# A nanobody interface on a FecR domain-containing protein

The target, a FecR domain-containing protein from the Parcubacteria group, presented the binder with a surface of strands and loops adjoining a helix. This surface mixed hydrophobic side chains with acidic and basic ones. All structures and binding outcomes described here were predicted by computer rather than measured.

Target sequence: MKESSVIIFATTTVLNIKSELKAQQKISILPGQNVKFDDLRINFQDKKPIEFGKNSFFNFKLLAPKAEVHVGEATTLRGQILAKKIKIEKVSVLGKEEFLVKDGDSEKIVEDQGLKFIVNEIIILFAEEATSIDVQNTVFPFGGSIIGIIPQPKIYKIEVQTTTVSELNNIIFQLRNSGNPLIIAVTQNFVE

Starting nanobody sequence: QVQLQESGGGVVGPGGSLRLACAFSGRTSSVFVVAWFRQTPGEERDFVAAIALGDGFTSYGDFVEGRFTITRDNAKNTVNLQMNFLKPEDTADYYCAALAYDEDNELEFYWGQGTQVTVSS

In silico complex, binder last:
């Protein structure tokens, strides 16, 4: 077995990556002792897929609004990912992290009963025991794609293909009434 | 910021009832979901109940078995947990938690400090 590679950042760091981000397996990318995860920020503006290999450990904030992010099996992710789409095999999550939801598409904001929300986005709070596979299996029947994760507690932002309040609320209703014990709460992505 | 304060814990006999309250303050209009969790020493926090503040939808942990009812009072920024038919195994620290946006419009999960419920025979 090859030895693991560890990259440690000692100070606040912002990486603006223009074309390609791939990490092979057994890679750790971490903030240093006095650096918080959100002080290590990776901005990826290209459409190329981002690849995080298996058996790795990442603790940073990744902003990749145009790219798919692929997270390999047995990779631990702490911190946050915002992406066009997130494909994950199996993710172990420890600690508290923050969820980035600010940049929803303003052309998709709707209003119902005085509340504004993104017409094609759903926020789901899952039970602690839910795996990434459980989440994917829960949302795929509705055409759902993971576009944001807070790993602890397990909060997922899901993009769906709905264009009306009625369509969105129907999916939320079905999720709430699915009998799935892994679903704690389901709600719209409200905006202010 | 959202601040949460639990109240209503105490000691009751088996079969008794308690009503827990969770008062939230600060950016209260940004709170979407309020939930109750419980924890016994040395264990992970267990989900008890949740309520979506927009439409009032509720969900409960399996062990609740219809004994608890979560309700909201949006005018007072409170969520209550009515616990009936209490059993010794319901003894735990009960925590209120809220899913809300912070001042930077980032979604966060906030925890209260907890209130002790003791059911003694």
């Amino acid at each position: 077995m090859k030895e693991s590679s560890v990259i440690i950042f000692a100070t606040t760091t912002v990486l603006n990556i223009k074309s390609e981000l791939k990490a092979q397996q057994k890679i750790s990318i971490l903030p240093g002792q006095n650096v918080k995860f959100d002080d290590l920020r990776i901005n990826f503006q290209d459409k190329k897929p981002i690849e995080f290999g298996k058996n790795s450990f990442f603790n940073f904030k990744l902003l990749a609004p145009k790219a798919e992010v692929h997270v390999g099996e047995a990779t631990t992710l702490r911190g946050q990912i915002l992406a066009k789409k997130i494909k994950i095999e199996k993710v172990s999550v420890l600690g508290k992290e923050e969820f980035l939801v600010k940049d929803g598409d303003s052309e998709k904001i709707v209003e119902d009963q005085g509340l504004k929300f993104i017409v094609n986005e759903i926020i789901i709070l899952f039970a602690e025991e839910a795996t990434s596979i459980d989440v994917q299996n829960t949302v795929f029947p509705f055409g759902g794609s993971i576009i944001g994760i807070i790993p602890q507690p397990k909060i997922y932002k899901i993009e769906v293909q709905t264009t009306t309040v009625s369509e969105l609320n129907n999916i939320i209703f079905q999720l709430r009434n699915s009998g799935n014990p892994l679903i704690i709460a389901v709600t719209q992505n409200f905006v202010e | 910021q959202v601040q949460l304060q639990e109240s209503g814990g105490g000691v009751v006999g088996p079969g008794g009832s308690l009503r827990l309250a969770c008062a939230f303050s600060g950016r209260t209009s940004s709170v979407f979901v309020v939930a109750w969790f419980r924890q016994t020493p040395g264990e992970e926090r267990d989900f008890v109940a949740a309520i979506a503040l927009g439409d009032g939808f509720t969900s409960y942990g399996d062990f609740v078995e219809g004994r608890f009812t979560i309700t909201r009072d949006n005018a007072k920024n409170t969520v209550n947990l009515q616990m009936n038919f209490l059993k010794p195994e319901d003894t735990a620290d009960y925590y209120c938690a809220a899913l809300a946006y912070d001042e930077d419009n980032e979604l966060e999960f906030y925890w209260g400090q907890g209130t002790q419920v003791t059911v003694s025979s």

Residues are numbered sequentially along each chain, with no antibody numbering scheme. Each mutant was built from and compared with the template, meaning the best design up to that point. Edited positions always belong to the binder.

## CDR2 and the end of CDR3

The first mutant combined F to E at position 57 with E to D at position 106. F57 had rested against the target's R176, while E106 had formed a salt bridge with the target's K61 and lain against L100. Our calculations indicated that the pair disfavored complex formation. The mutant could not be placed reliably on the target, so its contacts were unknown. Losing the ring or shortening the acid could have been responsible.

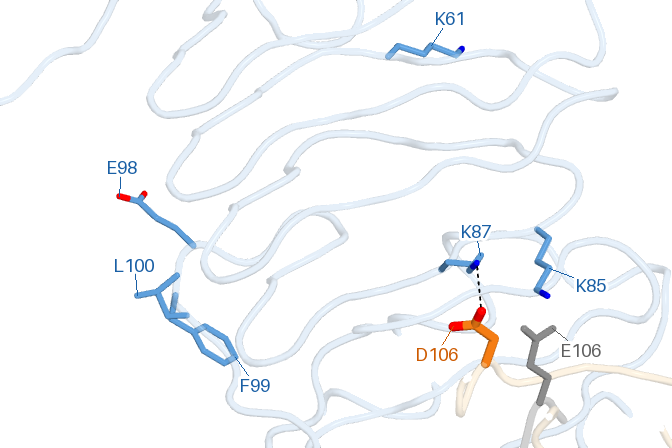
E to D at position 106 near target K61, E98 and L100, with the old side chain in gray, the new one in orange and target residues in blue. Only one of the repeated predictions is pictured each time, with dashes for its possible hydrogen bonds; the text goes by what most predictions agree on, which may be fewer bonds.

The edit F to Y at position 109 concerned a ring lying against the target's L125, P153 and I155. Introducing it decreased the predicted affinity, and again no reliable binding geometry emerged. Tyrosine adds only a hydroxyl, which may have been hard to accommodate among nonpolar side chains that offer it no hydrogen bond.

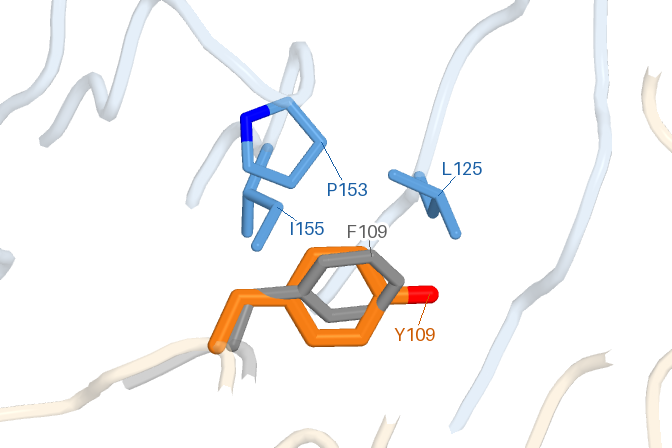
F to Y at position 109, with target L125, P153 and I155.

The neighboring edit, E to G at position 108, removed an acid that had pressed against the target's E98. Per the model, it probably boosted affinity, and the mutant became the template. G108 only grazed the target's I150. Relief of repulsion between like charges was a likely reason, although the binder's E44 now approached another target acid, E128.

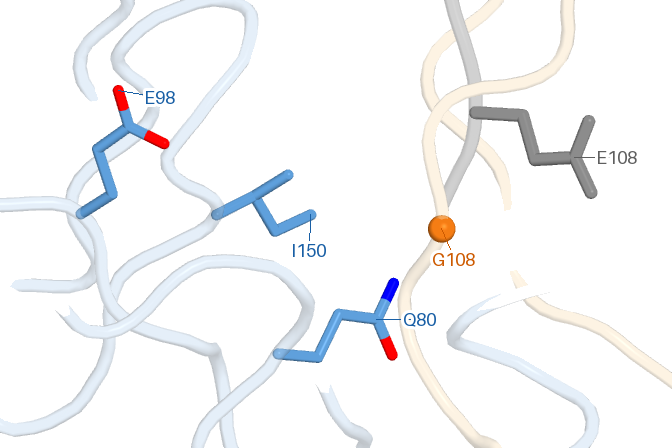
E to G at position 108, with target Q80, E98 and I150.

## CDR1 and CDR2

One mutant paired R to K at position 27 with V to S at position 33. R27 had formed a salt bridge with the target's E192, and V33 had leaned on the target's T187. The calculations indicated that these edits disfavored binding. K27 scarcely reached E192 and S33 held no steady contact, though the binder's F47 gained packing against the target's L125. Either the lost salt bridge or the lost nonpolar contact might explain the decline.

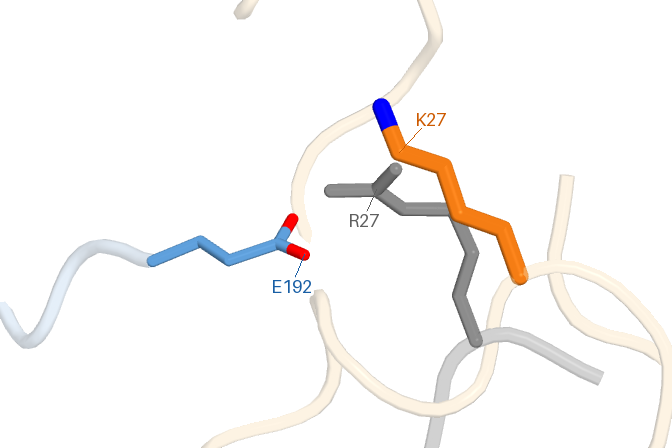
R to K at position 27, with target E192.

Another combined S to N at position 30 with G to S at position 54. S30 had lain against the target's E192, and G54 had just brushed the target's L115. Introducing the pair increased the predicted affinity, and both edits were carried forward. N30 added a hydrogen bond to E192, and S54 packed against the target's F190. The binder's F32 also gained contact with target N189, while V33 moved from target T187 to A185. A closer fit of both loops seemed likely, but neither edit could be credited alone.

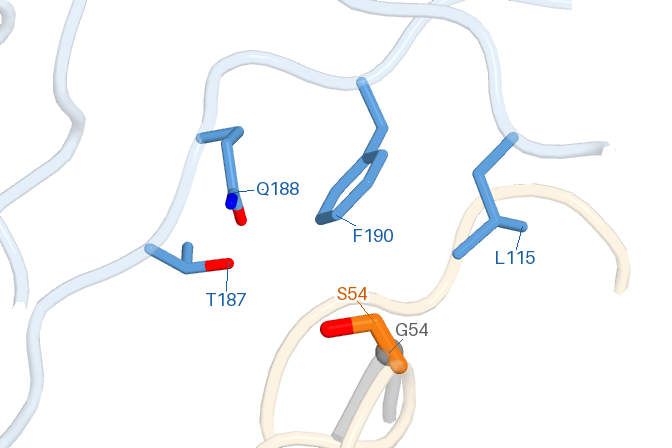
G to S at position 54, with target L115, T187, Q188 and F190.

A to Y at position 50 was then combined with S to G at position 54. A50 had made only faint contact with the target's I184, and S54 had rested on the target's F190. Per the model, the combination probably lowered affinity. Y50 lay against target I184 and A185 and hydrogen-bonded to the backbone of V186, but the binder shifted and its S59 lost a hydrogen bond to the I184 backbone. G54 merely skimmed target L115 and F190. The large ring may have displaced the binder, although the loss of serine could also have contributed.

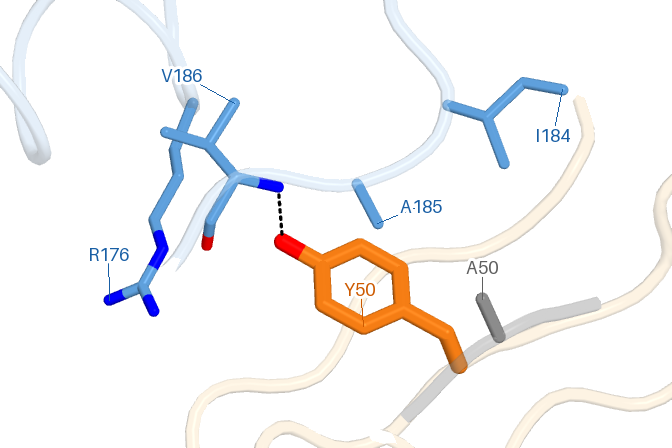
A to Y at position 50, with target R176, I184, A185 and V186.

## CDR3 and the target helix

G to W at position 108 put the largest side chain where glycine had lightly touched the target's L100 and I150. Our calculations indicated that this strongly disfavored complex formation. W108 packed against the target's E98. The site probably had little room for a side chain, or the loop depended on the backbone freedom of glycine.

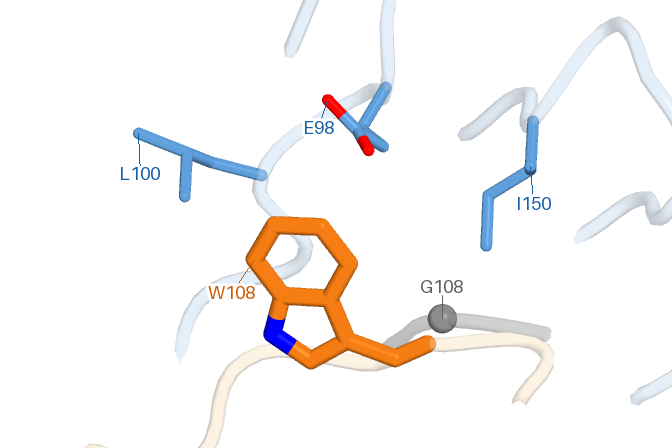
G to W at position 108, with target E98, L100 and I150.

F to Y at position 57 altered the ring resting on R176 in the target helix. Introducing it left the predicted affinity about unchanged, and the template was retained. Y57 kept the packing and added a hydrogen bond to the R176 backbone. That bond may only have repaid the cost of taking the hydroxyl out of water.

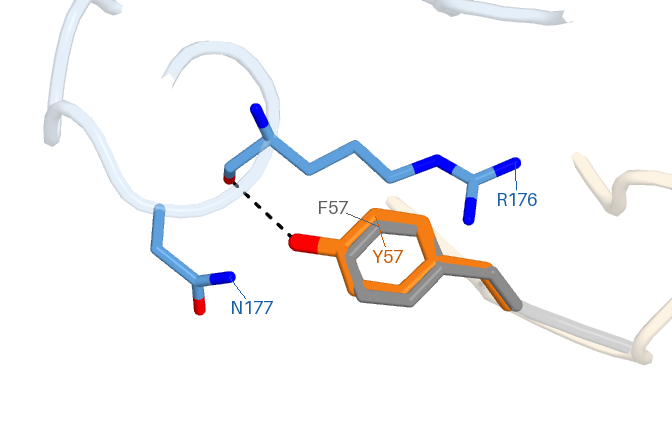
F to Y at position 57, with target R176 and N177.

L to A at position 99 shortened a side chain that had packed against the target's I155. Per the model, this probably reduced affinity sharply. A99 hardly reached I155, which the binder's L107 now contacted. That substitute apparently could not make up for the hydrophobic packing lost with L99.

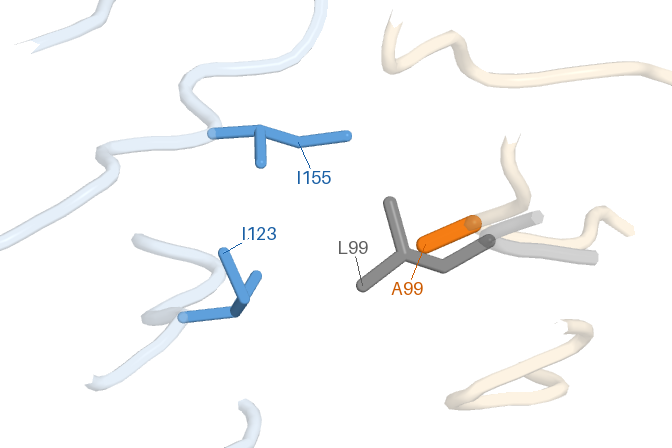
L to A at position 99, with target I123 and I155.

L to F at position 107 enlarged a residue in contact with the target's I123. The calculations indicated that the edit greatly disfavored binding. F107 reached target I123, I150 and I155, but in CDR1 the binder's S29 and N30 lost their hydrogen bonds to the target's E192. The rigid ring may have fitted only at the expense of distant parts of the interface.

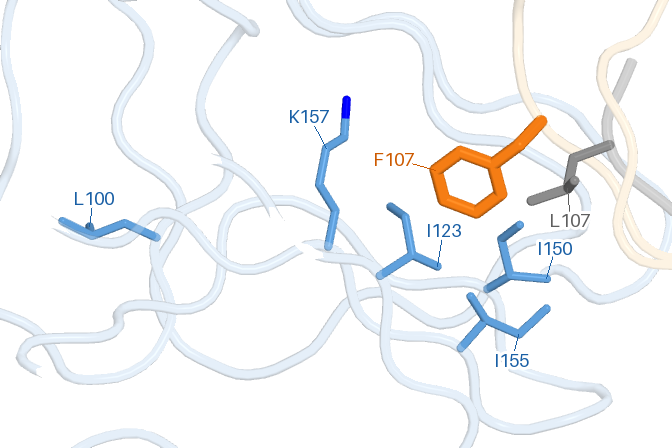
L to F at position 107, with target L100, I123, I150, I155 and K157.

## CDR3 and the target loops

Y to K at position 101 replaced a tyrosine that had hydrogen-bonded to the target's D103 and N189. Introducing lysine greatly increased the predicted affinity, and this mutant became the template. K101 formed a salt bridge with D103, kept a hydrogen bond to N189 and made one to the backbone of target F190. A flexible, positively charged side chain evidently suited this cluster of oxygen atoms, enough to outweigh the loss of the bond between binder N30 and target E192.

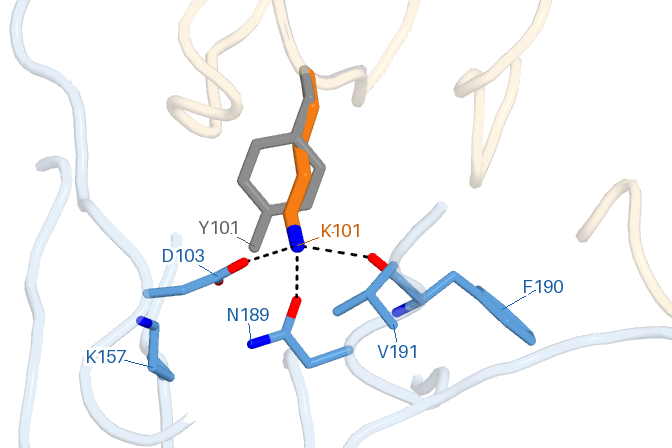
Y to K at position 101, with target D103, K157, N189, F190 and V191.

E to T at position 106 removed an acid that had formed salt bridges with the target's K61 and K102 and packed against L100 and K102. Per the model, it probably made little difference to affinity, and it was not adopted. T106 retained only glancing contact with target V101 and K102. The salt bridges may have been worth little, as is common when water competes for charged groups.

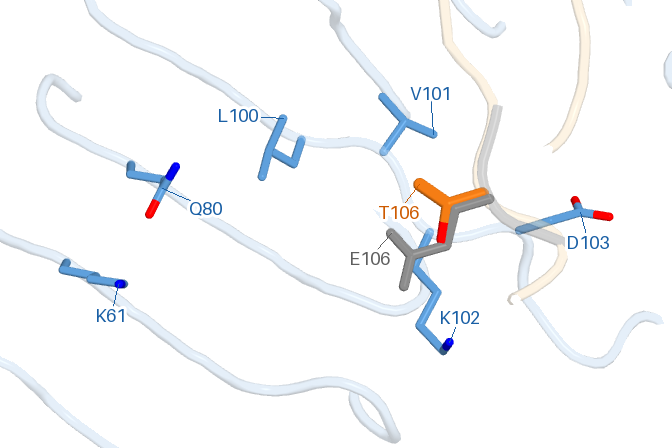
E to T at position 106, with target K61, L100, V101 and K102.

L to A at position 107 trimmed a leucine that had packed against the target's V101 and I123 and shared a backbone hydrogen bond with V101. Our calculations indicated that this strongly disfavored complex formation. A107 lost those interactions and only brushed target I150, while the binder's E106 came away from target L100. Taken with the phenylalanine mutant, this suggested a site closely matched to leucine in size and shape.

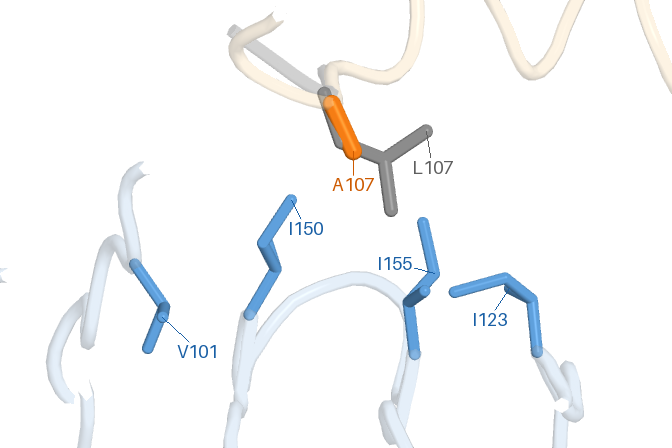
L to A at position 107, with target V101, I123, I150 and I155.

## Positions facing R176, I150 and F190 of the target

F to Y at position 57 was revisited in the template carrying K101, where F57 still lay against the target's R176. Introducing it again left the predicted affinity essentially the same, and it was not kept. Y57 packed on R176 and hydrogen-bonded to its backbone as before, suggesting that the hydroxyl was tolerated but dispensable.

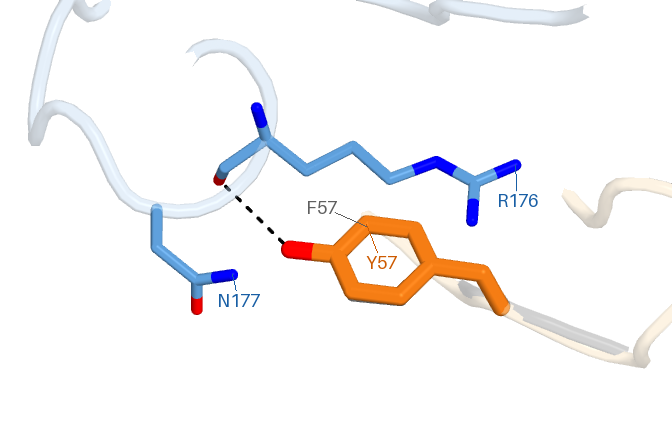
F to Y at position 57 in the later template, with target R176 and N177.

F to I at position 57 exchanged the ring on the target's R176 for a branched aliphatic group. Per the model, this probably lowered affinity. I57 still touched R176, but the binder's E106 lost its salt bridge with target K102. An aromatic face can interact with an arginine's flat, charged group in a way isoleucine cannot, which may explain the difference.

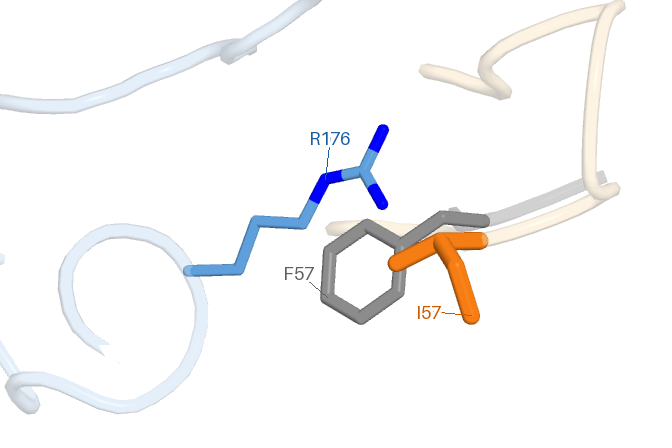
F to I at position 57, with target R176.

G to V at position 108 added a modest side chain where glycine had skimmed the target's L100 and I150. The calculations indicated that it disfavored binding. V108 barely reached I150 and gained no packing. Glutamate, tryptophan and valine had all fared worse than glycine, so limited space or backbone freedom probably mattered here beyond charge.

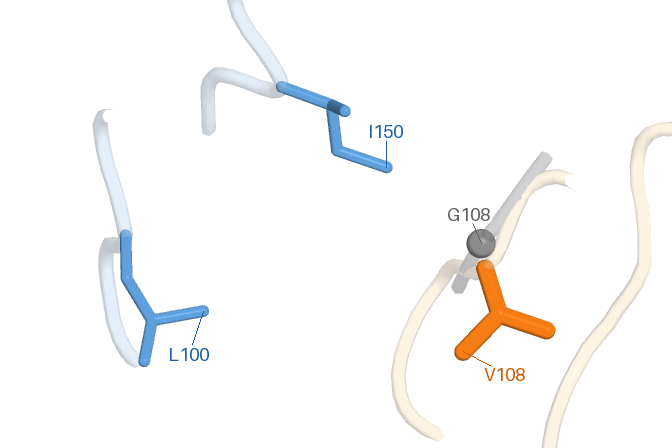
G to V at position 108, with target L100 and I150.

S to L at position 54 replaced a small polar residue resting on the target's F190. Introducing leucine decreased the predicted affinity. L54 packed against both F190 and the target's L115, so the contacts did not explain the loss.

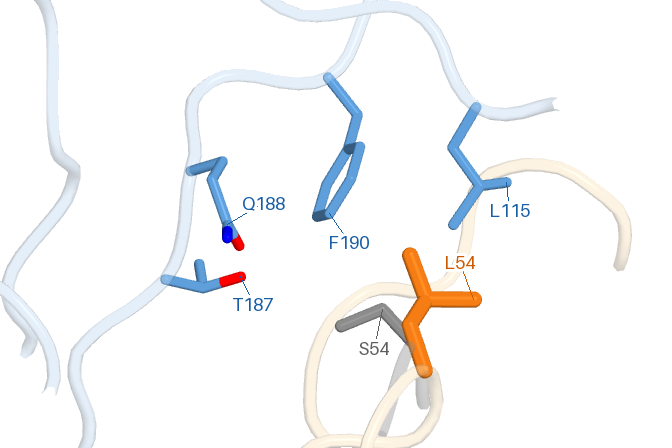
S to L at position 54, with target L115, T187, Q188 and F190.

F to L at position 57 put another aliphatic residue in place of the ring against the target's R176. Per the model, it probably lowered affinity by a wide margin. L57 remained in contact with R176, which supported the inference that aromatic character mattered more than hydrophobicity alone. The contacts did not show why leucine cost more than isoleucine.

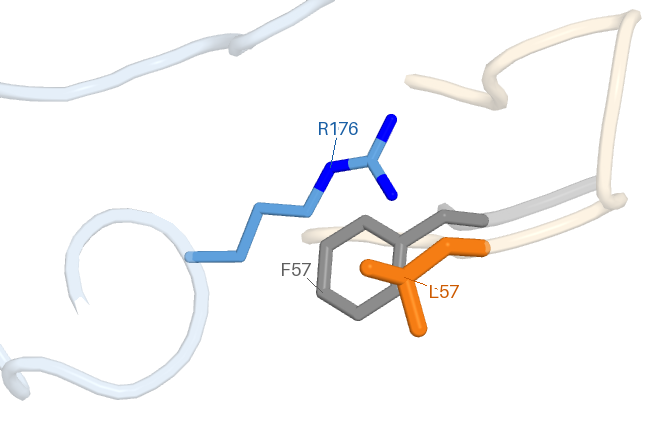
F to L at position 57, with target R176.

## The interface as a whole

The best design was the template that carried N30, S54, K101 and G108. It was predicted to bind far better than the starting nanobody, with a confidently modelled interface.

Final nanobody sequence: QVQLQESGGGVVGPGGSLRLACAFSGRTSNVFVVAWFRQTPGEERDFVAAIALSDGFTSYGDFVEGRFTITRDNAKNTVNLQMNFLKPEDTADYYCAALAKDEDNELGFYWGQGTQVTVSS

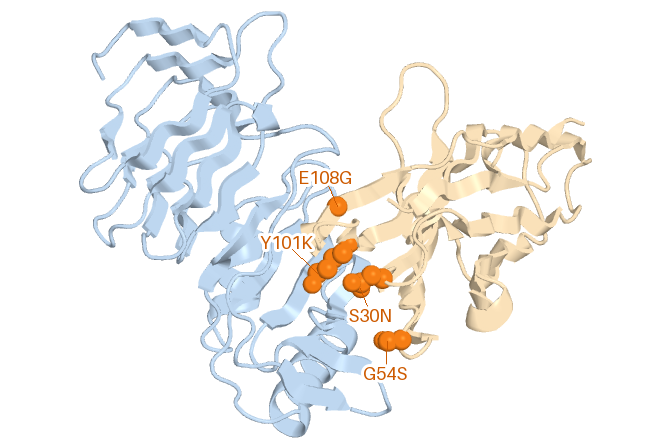
The final complex, with the target in pale blue, the binder in pale orange and side chains that differ from the start as orange spheres.

The predictions favored a hydrophobic CDR3 core, with binder L99, L107 and F109 covering the target's V101, I123, L125, P153 and I155. Beside it, they favored lysine at position 101, facing target D103, N189 and the F190 backbone, and glycine at position 108. In CDR2 they favored phenylalanine or tyrosine at position 57 against target R176, and serine over leucine at position 54. Binder F32, F47, D55 and S59 also made contacts but were never varied, while the acid at position 106 appeared replaceable by threonine.

The changes to avoid, on these predictions, were shrinking L99, resizing L107, adding a hydroxyl at position 109 and placing an aliphatic residue at position 57. Position 108 was best left without a side chain, whether bulky, branched or acidic, as it lay close to the target's E98.